The target is a bacterial Smr domain-containing protein.

Target sequence: MKYKLPELDLHGIYHIEVPAKVNKFLEDNQDNLPVLIITGNSNRMITIVKETVKSKGLEMNVKSHYNLGSFVIS

Starting antibody Fv, numbered sequentially along each chain: VH: QVQLQESGPGLVKPSQTLSLTCTVSGGSIDYFRISWSWIRQPPGKGLEWIGVIVVLGQTFYSPSLKSRVSISWDTSKNQFSLKLSSVTPADTAVYYCARAYNEGNSAYFDYWGQGTMVTVSS VL: QSALTQPPSVSGTPGQSVTISCAGANNIFKSPDLVSWYQQLPGTAPKLMIYKASKRPSGIPDRFSGSKSGNTASLTISGLQAEDEADYYCASITSSDDSVFGTGTKLTVL

Structure prediction before any mutation:
Amino acid sequence: MKYKLPELDLHGIYHIEVPAKVNKFLEDNQDNLPVLIITGNSNRMITIVKETVKSKGLEMNVKSHYNLGSFVIS
Amino acid sequence: QVQLQESGPGLVKPSQTLSLTCTVSGGSIDYFRISWSWIRQPPGKGLEWIGVIVVLGQTFYSPSLKSRVSISWDTSKNQFSLKLSSVTPADTAVYYCARAYNEGNSAYFDYWGQGTMVTVSS
Amino acid sequence: QSALTQPPSVSGTPGQSVTISCAGANNIFKSPDLVSWYQQLPGTAPKLMIYKASKRPSGIPDRFSGSKSGNTASLTISGLQAEDEADYYCASITSSDDSVFGTGTKLTVL
Repeated sequence: MKYKLPELDLHGIYHIEVPAKVNKFLEDNQDNLPVLIITGNSNRMITIVKETVKSKGLEMNVKSHYNLGSFVIS
Repeated sequence: QVQLQESGPGLVKPSQTLSLTCTVSGGSIDYFRISWSWIRQPPGKGLEWIGVIVVLGQTFYSPSLKSRVSISWDTSKNQFSLKLSSVTPADTAVYYCARAYNEGNSAYFDYWGQGTMVTVSS
Repeated sequence: QSALTQPPSVSGTPGQSVTISCAGANNIFKSPDLVSWYQQLPGTAPKLMIYKASKRPSGIPDRFSGSKSGNTASLTISGLQAEDEADYYCASITSSDDSVFGTGTKLTVL
């Protein structure tokens, strides 16, 4: 059996909006960790998400070494 | 133009830890789209992927070496390093560092160091 | 452990074409689209020749071409030249998300 993680895709989202969207996503799923956040290959986006995840006391790790735009939050 | 250079001892005794450093020049170690790998080649044999360090400092290792290998980086020195513990003569090889470029859910090694020979012998 | 299988050697004469195969066992390839090819001249580091199965980096002659069919990737070298004599490796990603190199092929130019 395979479960799909709850997923937030940030493609096309303005950077200024990202902290609020990530915070709401993590709050809505606080009892359903781990979750997946898709950032794409933007250094700016990854930094914003990392800071937001850290502020919630959670860990952020890439899903695979050959796809650096998808992150598992736990 | 990015250049990679391996450094470290060429001779290591059995049971010791092999320790190598790769110095990156001609560009910063910008780790968000690029990852950094170690690859080895025993004399007269094929290439063997050892592992990689990627964004956020996360590492992935070959299953055959995972219990003995550690890759780390020092971004202030633009370097990444390999440690391979409990070496035997079977670990004798040329060790390469390489840059892996990530594109379209793939990774390929576009820049390589010259390689450094490490002999494991008493 | 599971390697991408290549013929141990191939040979050709100047001006001819040779093809080197790279085949995965069951479930070894994540996708043949992820294959890259490397040339290793004697005593030197490998050099990227082909990426994403068929794309050539800048500076690589178009006589080097890559293709895929089913669970096999191929490197074709046309207009064979003496300086093409080298070892050739494919590389890809396994279904377990590890990078892996092929077994290697020695090309001899007769």

Every structure and binding outcome here comes from computational prediction, and none has been measured.

## Step 1: Heavy-chain F32L and N102F

We begin with two heavy-chain mutations, F32L and N102F. Phe32, in CDR-H1, rests against the target's Asn43 and Ile46, and Asn102, in CDR-H3, against its Tyr66 and Leu68.

The predicted interface is likely worse than that of the starting design, which remains the current lead. The variant cannot be placed reliably on the target, so we have no contacts to read, and either mutation could be responsible.

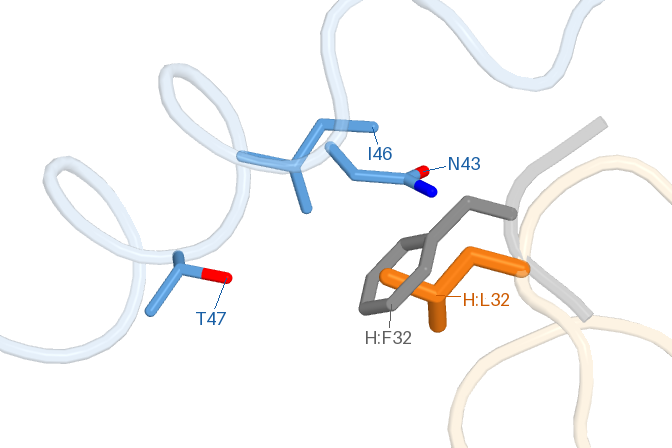
Heavy-chain F32L beside target Asn43, Ile46 and Thr47, with the old side chain gray, the new one orange and target residues blue. Only one of the repeated predictions is pictured each time, with dashes for its possible hydrogen bonds; a bond that most other predictions lack is treated as absent in the text.

## Step 2: Heavy-chain F60L and light-chain D97N

Next we pair heavy-chain F60L with light-chain D97N. Phe60, in CDR-H2, lies against target Val62, Ser64 and His65. Asp97, in CDR-L3, hydrogen-bonds to target Tyr66 and, through its backbone, to His65.

The pair is predicted to make the antibody a less potent binder, and we leave it behind. No trustworthy binding arrangement emerges. Losing the ring or the charge might matter, but we cannot separate them.

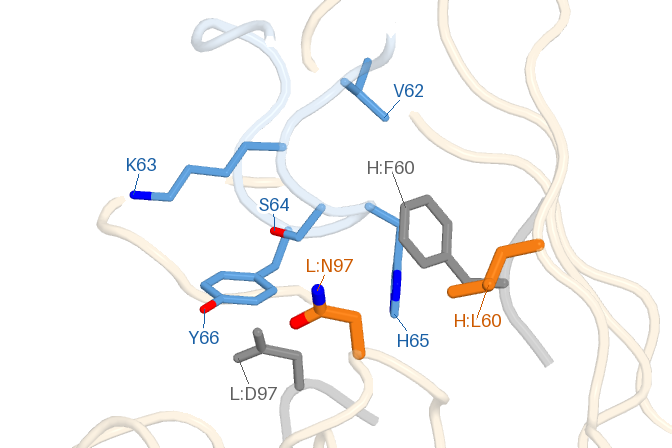
Light-chain D97N and heavy-chain F60L beside the target stretch from Val62 to Tyr66.

## Step 3: Heavy-chain S106K

Heavy-chain S106K puts a long, positive side chain into CDR-H3, where serine only grazes target Tyr66.

Following this mutation, the antibody is expected to bind about as strongly as before, so the current lead stays. Lysine also just grazes Tyr66, while heavy-chain Asn105 gains contact with target Asn67. The added charge apparently finds no partner.

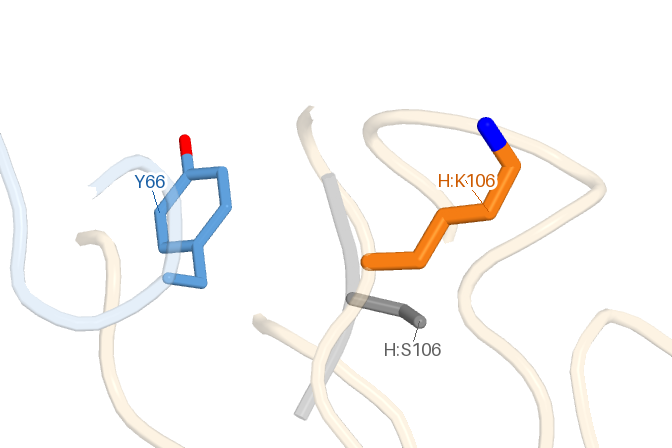
Heavy-chain S106K beside target Tyr66.

## Step 4: Heavy-chain F60Y

Heavy-chain F60Y adds a hydroxyl to the ring that meets target Val62, Ser64 and His65.

Carrying it, the modelled complex appears about as stable as the current lead, and we keep phenylalanine. Tyrosine touches the same residues, which suggests that the ring does the work and the hydroxyl adds little.

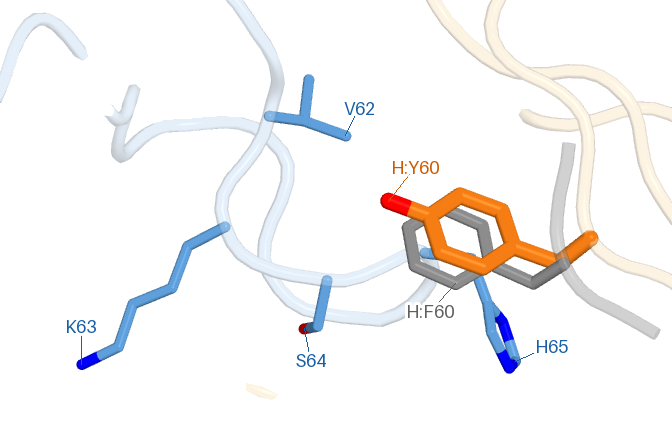
Heavy-chain F60Y with target Val62, Lys63, Ser64 and His65.

## Step 5: Heavy-chain R33G and light-chain I93V

Now two side chains shrink. Heavy-chain R33G removes a CDR-H1 arginine that leans on target Asn41, and light-chain I93V shortens a CDR-L3 residue lying against target Tyr66.

Against the current lead, the predicted binding advantage goes to the variant, and both mutations carry forward. Valine still meets Tyr66, while glycine only brushes target Asn41 and Leu68. Heavy-chain Asn102 gains hydrogen bonds, from its backbone to target Asn41 and to the backbone of target Tyr66. Removing arginine may let CDR-H3 settle closer, though neither mutation is tested alone.

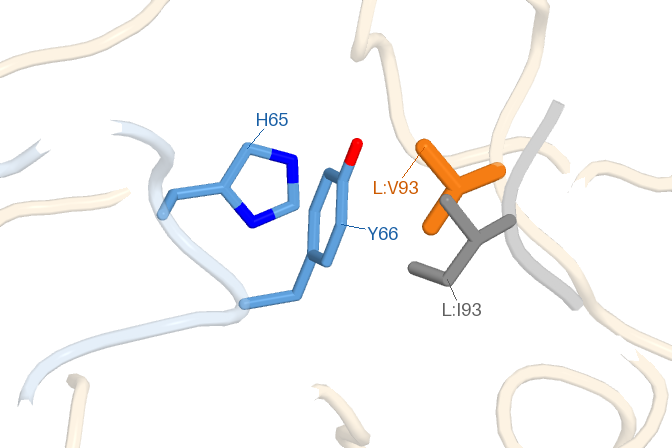
Light-chain I93V beside target His65 and Tyr66.

## Step 6: Light-chain L34R

Light-chain L34R replaces a CDR-L1 leucine that sits against target Tyr66 in the current lead.

The computed interface is likely worse, so leucine stays. With no dependable placement of the variant, we can only infer that a long, charged side chain suits this spot beside the aromatic ring less well than a compact hydrophobic one.

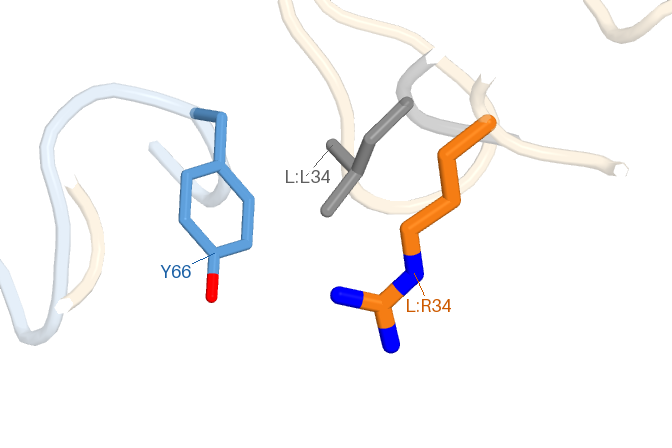
Light-chain L34R beside target Tyr66.

## Step 7: Light-chain S99N

Light-chain S99N enlarges a CDR-L3 serine that scarcely reaches target His65.

In the prediction, this leaves binding neither more nor less potent, and we keep serine. Asparagine hardly reaches His65 either, although light-chain Lys30 picks up packing against target Tyr66. The position seems too peripheral for this polar swap to matter.

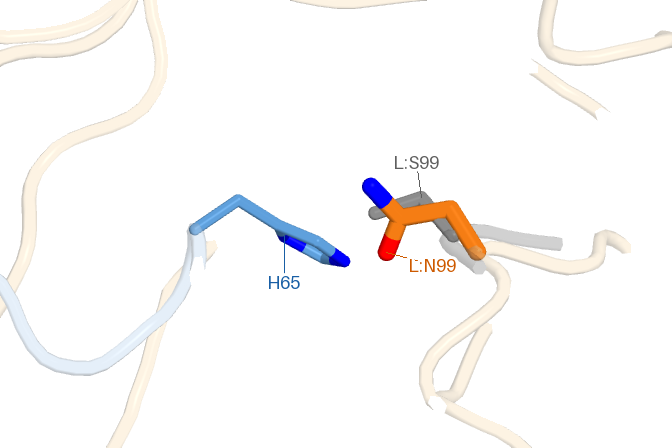
Light-chain S99N near target His65.

## Step 8: Heavy-chain F32A

Heavy-chain F32A cuts an aromatic side chain down to a methyl group. At this point Phe32 contacts Asn43 and Ile46 in the target's helix, and its backbone hydrogen-bonds to Asn43.

Following F32A, the antibody is predicted to bind far more strongly, and this becomes the current lead. Alanine keeps the backbone bond and nestles against target Asn41, Ser42 and Asn43. The backbone of heavy-chain Asp30 now bonds to Asn43 too, while heavy-chain Phe60 loses touch with target Ser64. The ring at position 32 was probably holding CDR-H1 away from a surface that its backbone can engage.

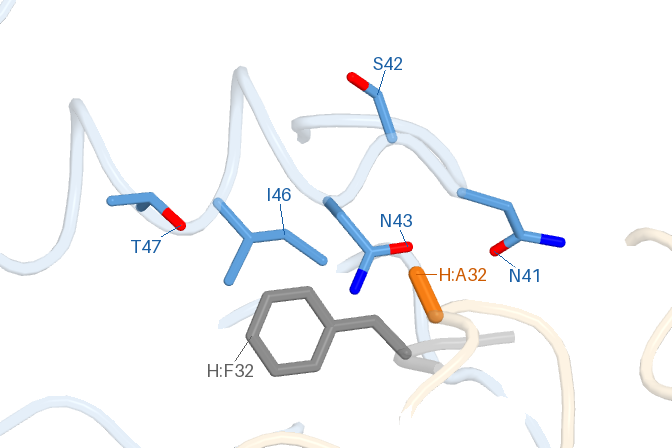
Heavy-chain F32A with target Asn41, Ser42, Asn43 and Ile46.

## Step 9: Heavy-chain F60E and N102P

Here we combine heavy-chain F60E and N102P. Phe60 contacts target Val62 and His65. Asn102 contacts target Tyr66 and Leu68, and its backbone bonds to target Asn41.

Carrying both, the modelled complex appears far less stable than the current lead, and we drop them. Glutamate barely reaches His65, and proline makes no lasting contact. Heavy-chain Ser106 loses its backbone bond to Tyr66, though heavy-chain Gln58 gains packing against Val62. Glutamate lacks a hydrophobic face and proline has no backbone hydrogen to donate, so either could plausibly contribute.

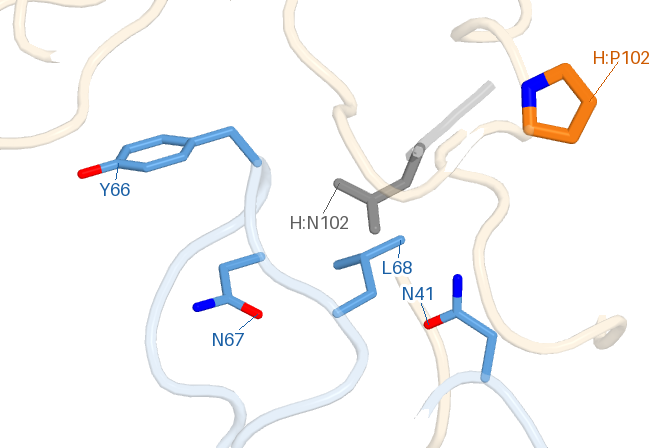
Heavy-chain N102P with target Asn41, Tyr66, Asn67 and Leu68.

## Step 10: Heavy-chain N105D

Heavy-chain N105D puts a negative charge on a CDR-H3 residue that rests against target Tyr66.

Against the current lead, predicted binding is about a tie, so asparagine stays. Aspartate instead touches and hydrogen-bonds to target Asn67, apparently trading one contact for another of similar worth.

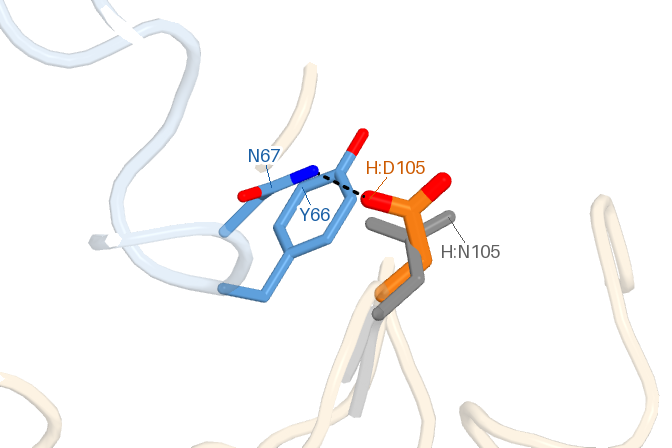
Heavy-chain N105D beside target Tyr66 and Asn67.

## Step 11: Heavy-chain S35T and light-chain K30T

Heavy-chain S35T adds a methyl to a CDR-H1 serine that skims target His65 and Leu68. With it comes light-chain K30T, replacing a CDR-L1 lysine that hydrogen-bonds to target Tyr66.

The predicted interface is likely far worse than that of the current lead, and neither mutation is kept. Heavy-chain Thr35 now presses against Leu68, and heavy-chain Phe60 regains target Ser64, but light-chain Thr30 has no persistent contact. Losing lysine's reach to Tyr66 is a plausible cause, as is crowding by the new heavy-chain methyl.

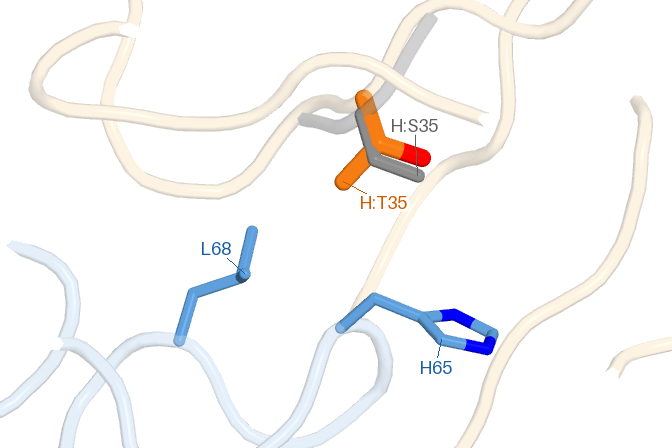
Heavy-chain S35T beside target His65 and Leu68.

## Step 12: Heavy-chain A32N

Heavy-chain A32N brings a polar amide to where alanine meets target Asn41, Ser42 and Asn43, with a backbone bond to Asn43.

The mutation is expected to make binding far less potent, so alanine stays. Asparagine hydrogen-bonds to Asn43 and reaches target Ile46, but gives up Asn41 and Ser42. Heavy-chain Asp30 loses its backbone bond to Asn43, and heavy-chain Phe60 regains target Ser64. This resembles the earlier phenylalanine arrangement, suggesting that small size matters more here than polarity.

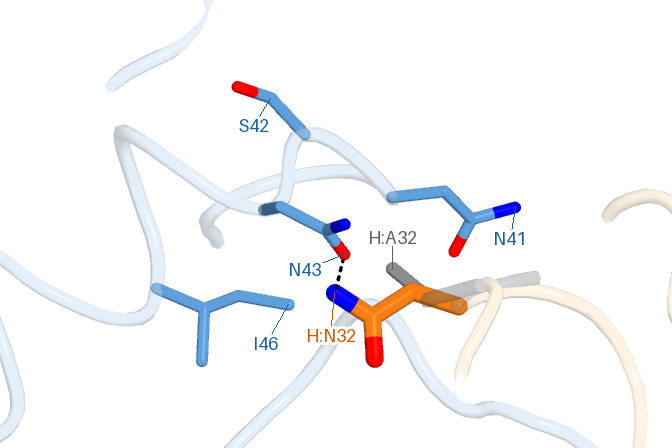
Heavy-chain A32N with target Asn41, Ser42, Asn43 and Ile46.

## Step 13: Light-chain S99G

Light-chain S99G removes the serine side chain at the fringe of target His65.

After this change, computed binding is about as strong as before, and the current lead stands. Glycine remains marginal to His65, while heavy-chain Asn105 shifts from target Tyr66 to a hydrogen bond with target Asn67. With serine, asparagine and glycine performing alike, this side chain probably contributes little.

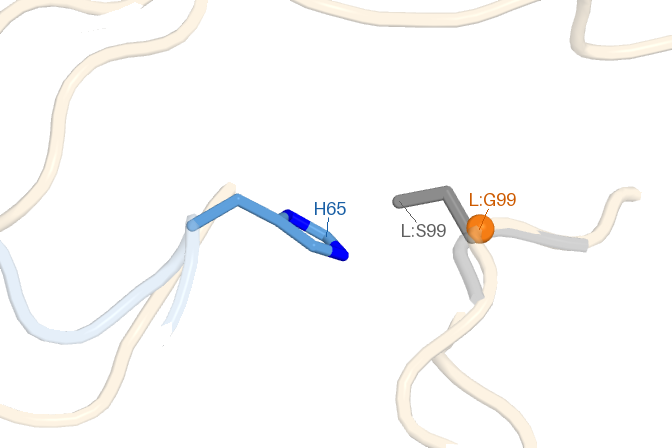
Light-chain S99G near target His65.

## Step 14: Heavy-chain L56D

Heavy-chain L56D places an acid in CDR-H2, where leucine lies among target Ile46, Lys50, Met60 and Phe71.

With aspartate, the predicted complex appears less stable than the current lead, so we retain leucine. Aspartate forms a salt bridge with Lys50, and heavy-chain Asn102 and Asn105 gain contacts with target Asn67, but leucine's packing is gone. The charge pair probably cannot repay the cost of uncovering a largely hydrophobic patch.

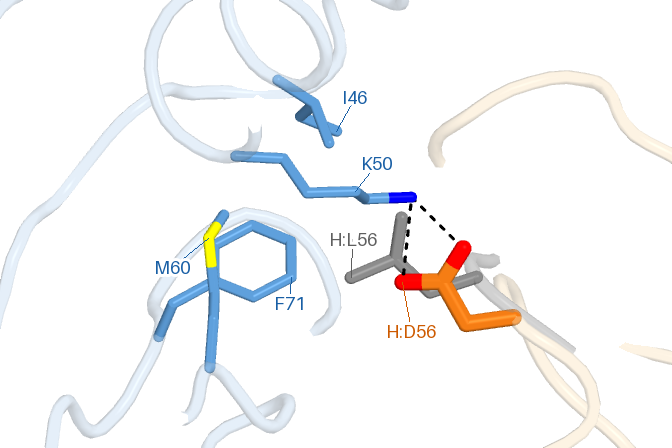
Heavy-chain L56D with target Ile46, Lys50, Met60 and Phe71.

## Step 15: Heavy-chain S106G and light-chain D97S

This step joins heavy-chain S106G to light-chain D97S. Ser106 shares a backbone-to-backbone hydrogen bond with target Tyr66. Asp97 touches that same tyrosine and bonds to both it and target His65.

Comparing predicted binding, the current lead has a large advantage and stays. Light-chain Ser97 preserves aspartate's contacts, but heavy-chain Gly106 loses the backbone bond. Elsewhere in the heavy chain, Ala107, Asn102 and Val54 lose their holds on target Tyr66, Asn41 and Val62 respectively, while Gln58 and Phe60 gain some packing. Glycine may loosen CDR-H3, although we cannot exclude an effect of the lost charge.

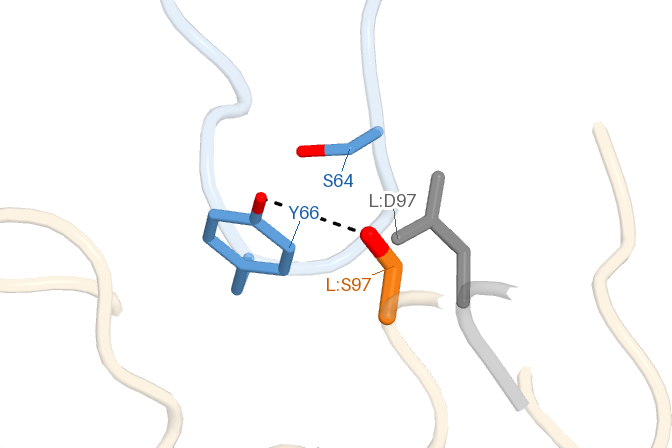
Light-chain D97S beside target Ser64 and Tyr66.

## Step 16: Heavy-chain I34V

Heavy-chain I34V trims a CDR-H1 residue that only brushes target Leu68.

The modelled interface is likely better than that of the current lead, and we carry the mutation forward. Valine still hardly touches Leu68, but heavy-chain Asn102 gains a further hydrogen bond to target Asn41 and packing against target Asn67. The effect looks indirect, perhaps a change in how the neighboring loops sit.

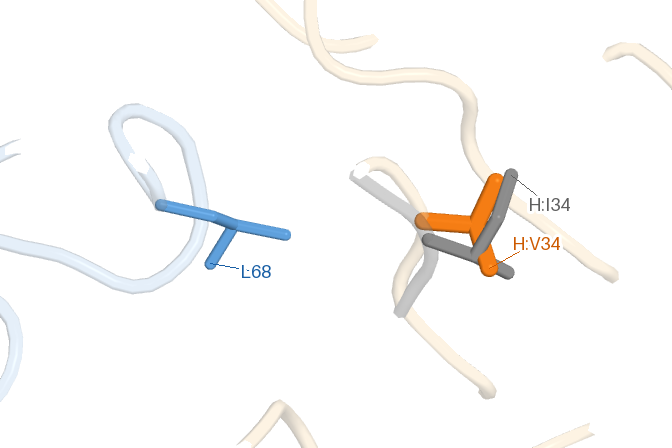
Heavy-chain I34V near target Leu68.

## Step 17: Heavy-chain V54I

Heavy-chain V54I adds a carbon to a CDR-H2 valine set among target Val62, His65 and Leu68.

This is predicted to make the antibody a far less potent binder, and valine stays. Isoleucine touches the same residues, but other contacts move. Heavy-chain Phe60 trades target Val62 for Ser64, and heavy-chain Asn102 meets target Tyr66 while losing its newly gained contacts with Asn41 and Asn67. Valine probably fills this space already, so extra bulk displaces its surroundings.

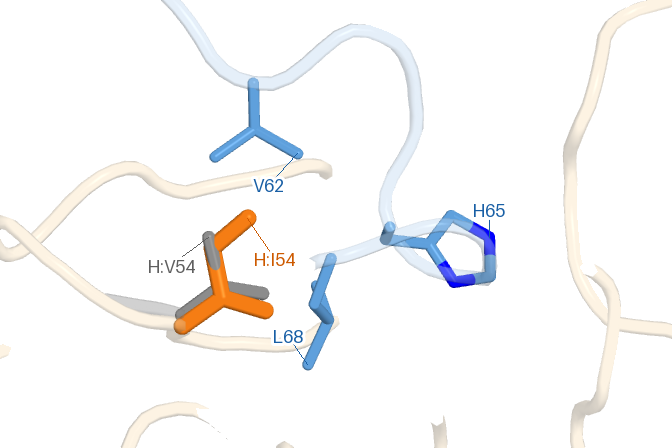
Heavy-chain V54I with target Val62, His65 and Leu68.

## What this target wants

The best design overall comes from step 16 and is predicted to bind far better than the start. It carries heavy-chain F32A, R33G and I34V with light-chain I93V, each of which makes a side chain smaller.

Final sequence: VH: QVQLQESGPGLVKPSQTLSLTCTVSGGSIDYAGVSWSWIRQPPGKGLEWIGVIVVLGQTFYSPSLKSRVSISWDTSKNQFSLKLSSVTPADTAVYYCARAYNEGNSAYFDYWGQGTMVTVSS VL: QSALTQPPSVSGTPGQSVTISCAGANNIFKSPDLVSWYQQLPGTAPKLMIYKASKRPSGIPDRFSGSKSGNTASLTISGLQAEDEADYYCASVTSSDDSVFGTGTKLTVL

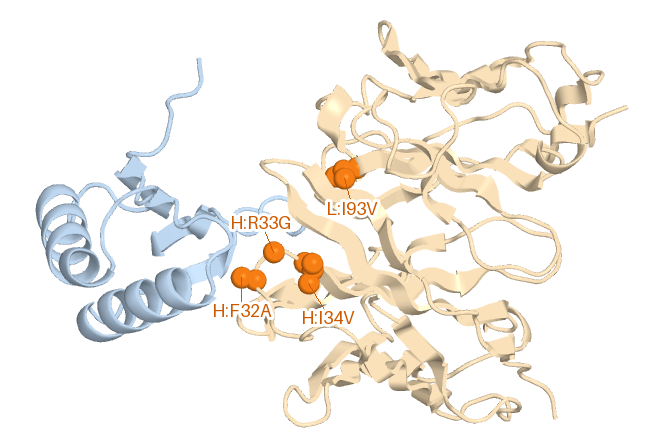
The whole final complex, with the target pale blue, the binder pale orange and side chains that differ from the start as orange spheres.

The predictions favor surrounding the target's loop from His65 to Leu68, especially Tyr66. Light-chain Leu34 and Val93 and heavy-chain Ala107 give that tyrosine nonpolar packing, while light-chain Lys30 and Asp97 and the backbone of heavy-chain Ser106 supply hydrogen bonds. Heavy-chain Asn102 links this loop to target Asn41, using both its amide and its backbone.

Facing target Asn41 to Asn43, they favor a compact CDR-H1, above all alanine at heavy-chain position 32. In CDR-H2, they favor fitted hydrophobic side chains: valine at 54, leucine at 56 beside Val55 on the target's Ile46 and Phe71 patch, and probably an aromatic ring at 60. Heavy-chain Gln58 adds a hydrogen bond to the backbone of target Val62. Light-chain position 99 and heavy-chain position 105 tolerate the swaps we tried.

The predictions argue against extra bulk at heavy-chain 32 or 54, an acid at heavy-chain 56, and arginine at light-chain 34. Less certainly, because these mutations came in pairs, they discourage replacing heavy-chain Asn102 or light-chain Lys30 or Asp97, and putting glycine at heavy-chain 106. Overall, they favor a close fit that preserves hydrophobic packing and lets the antibody's backbone reach the target.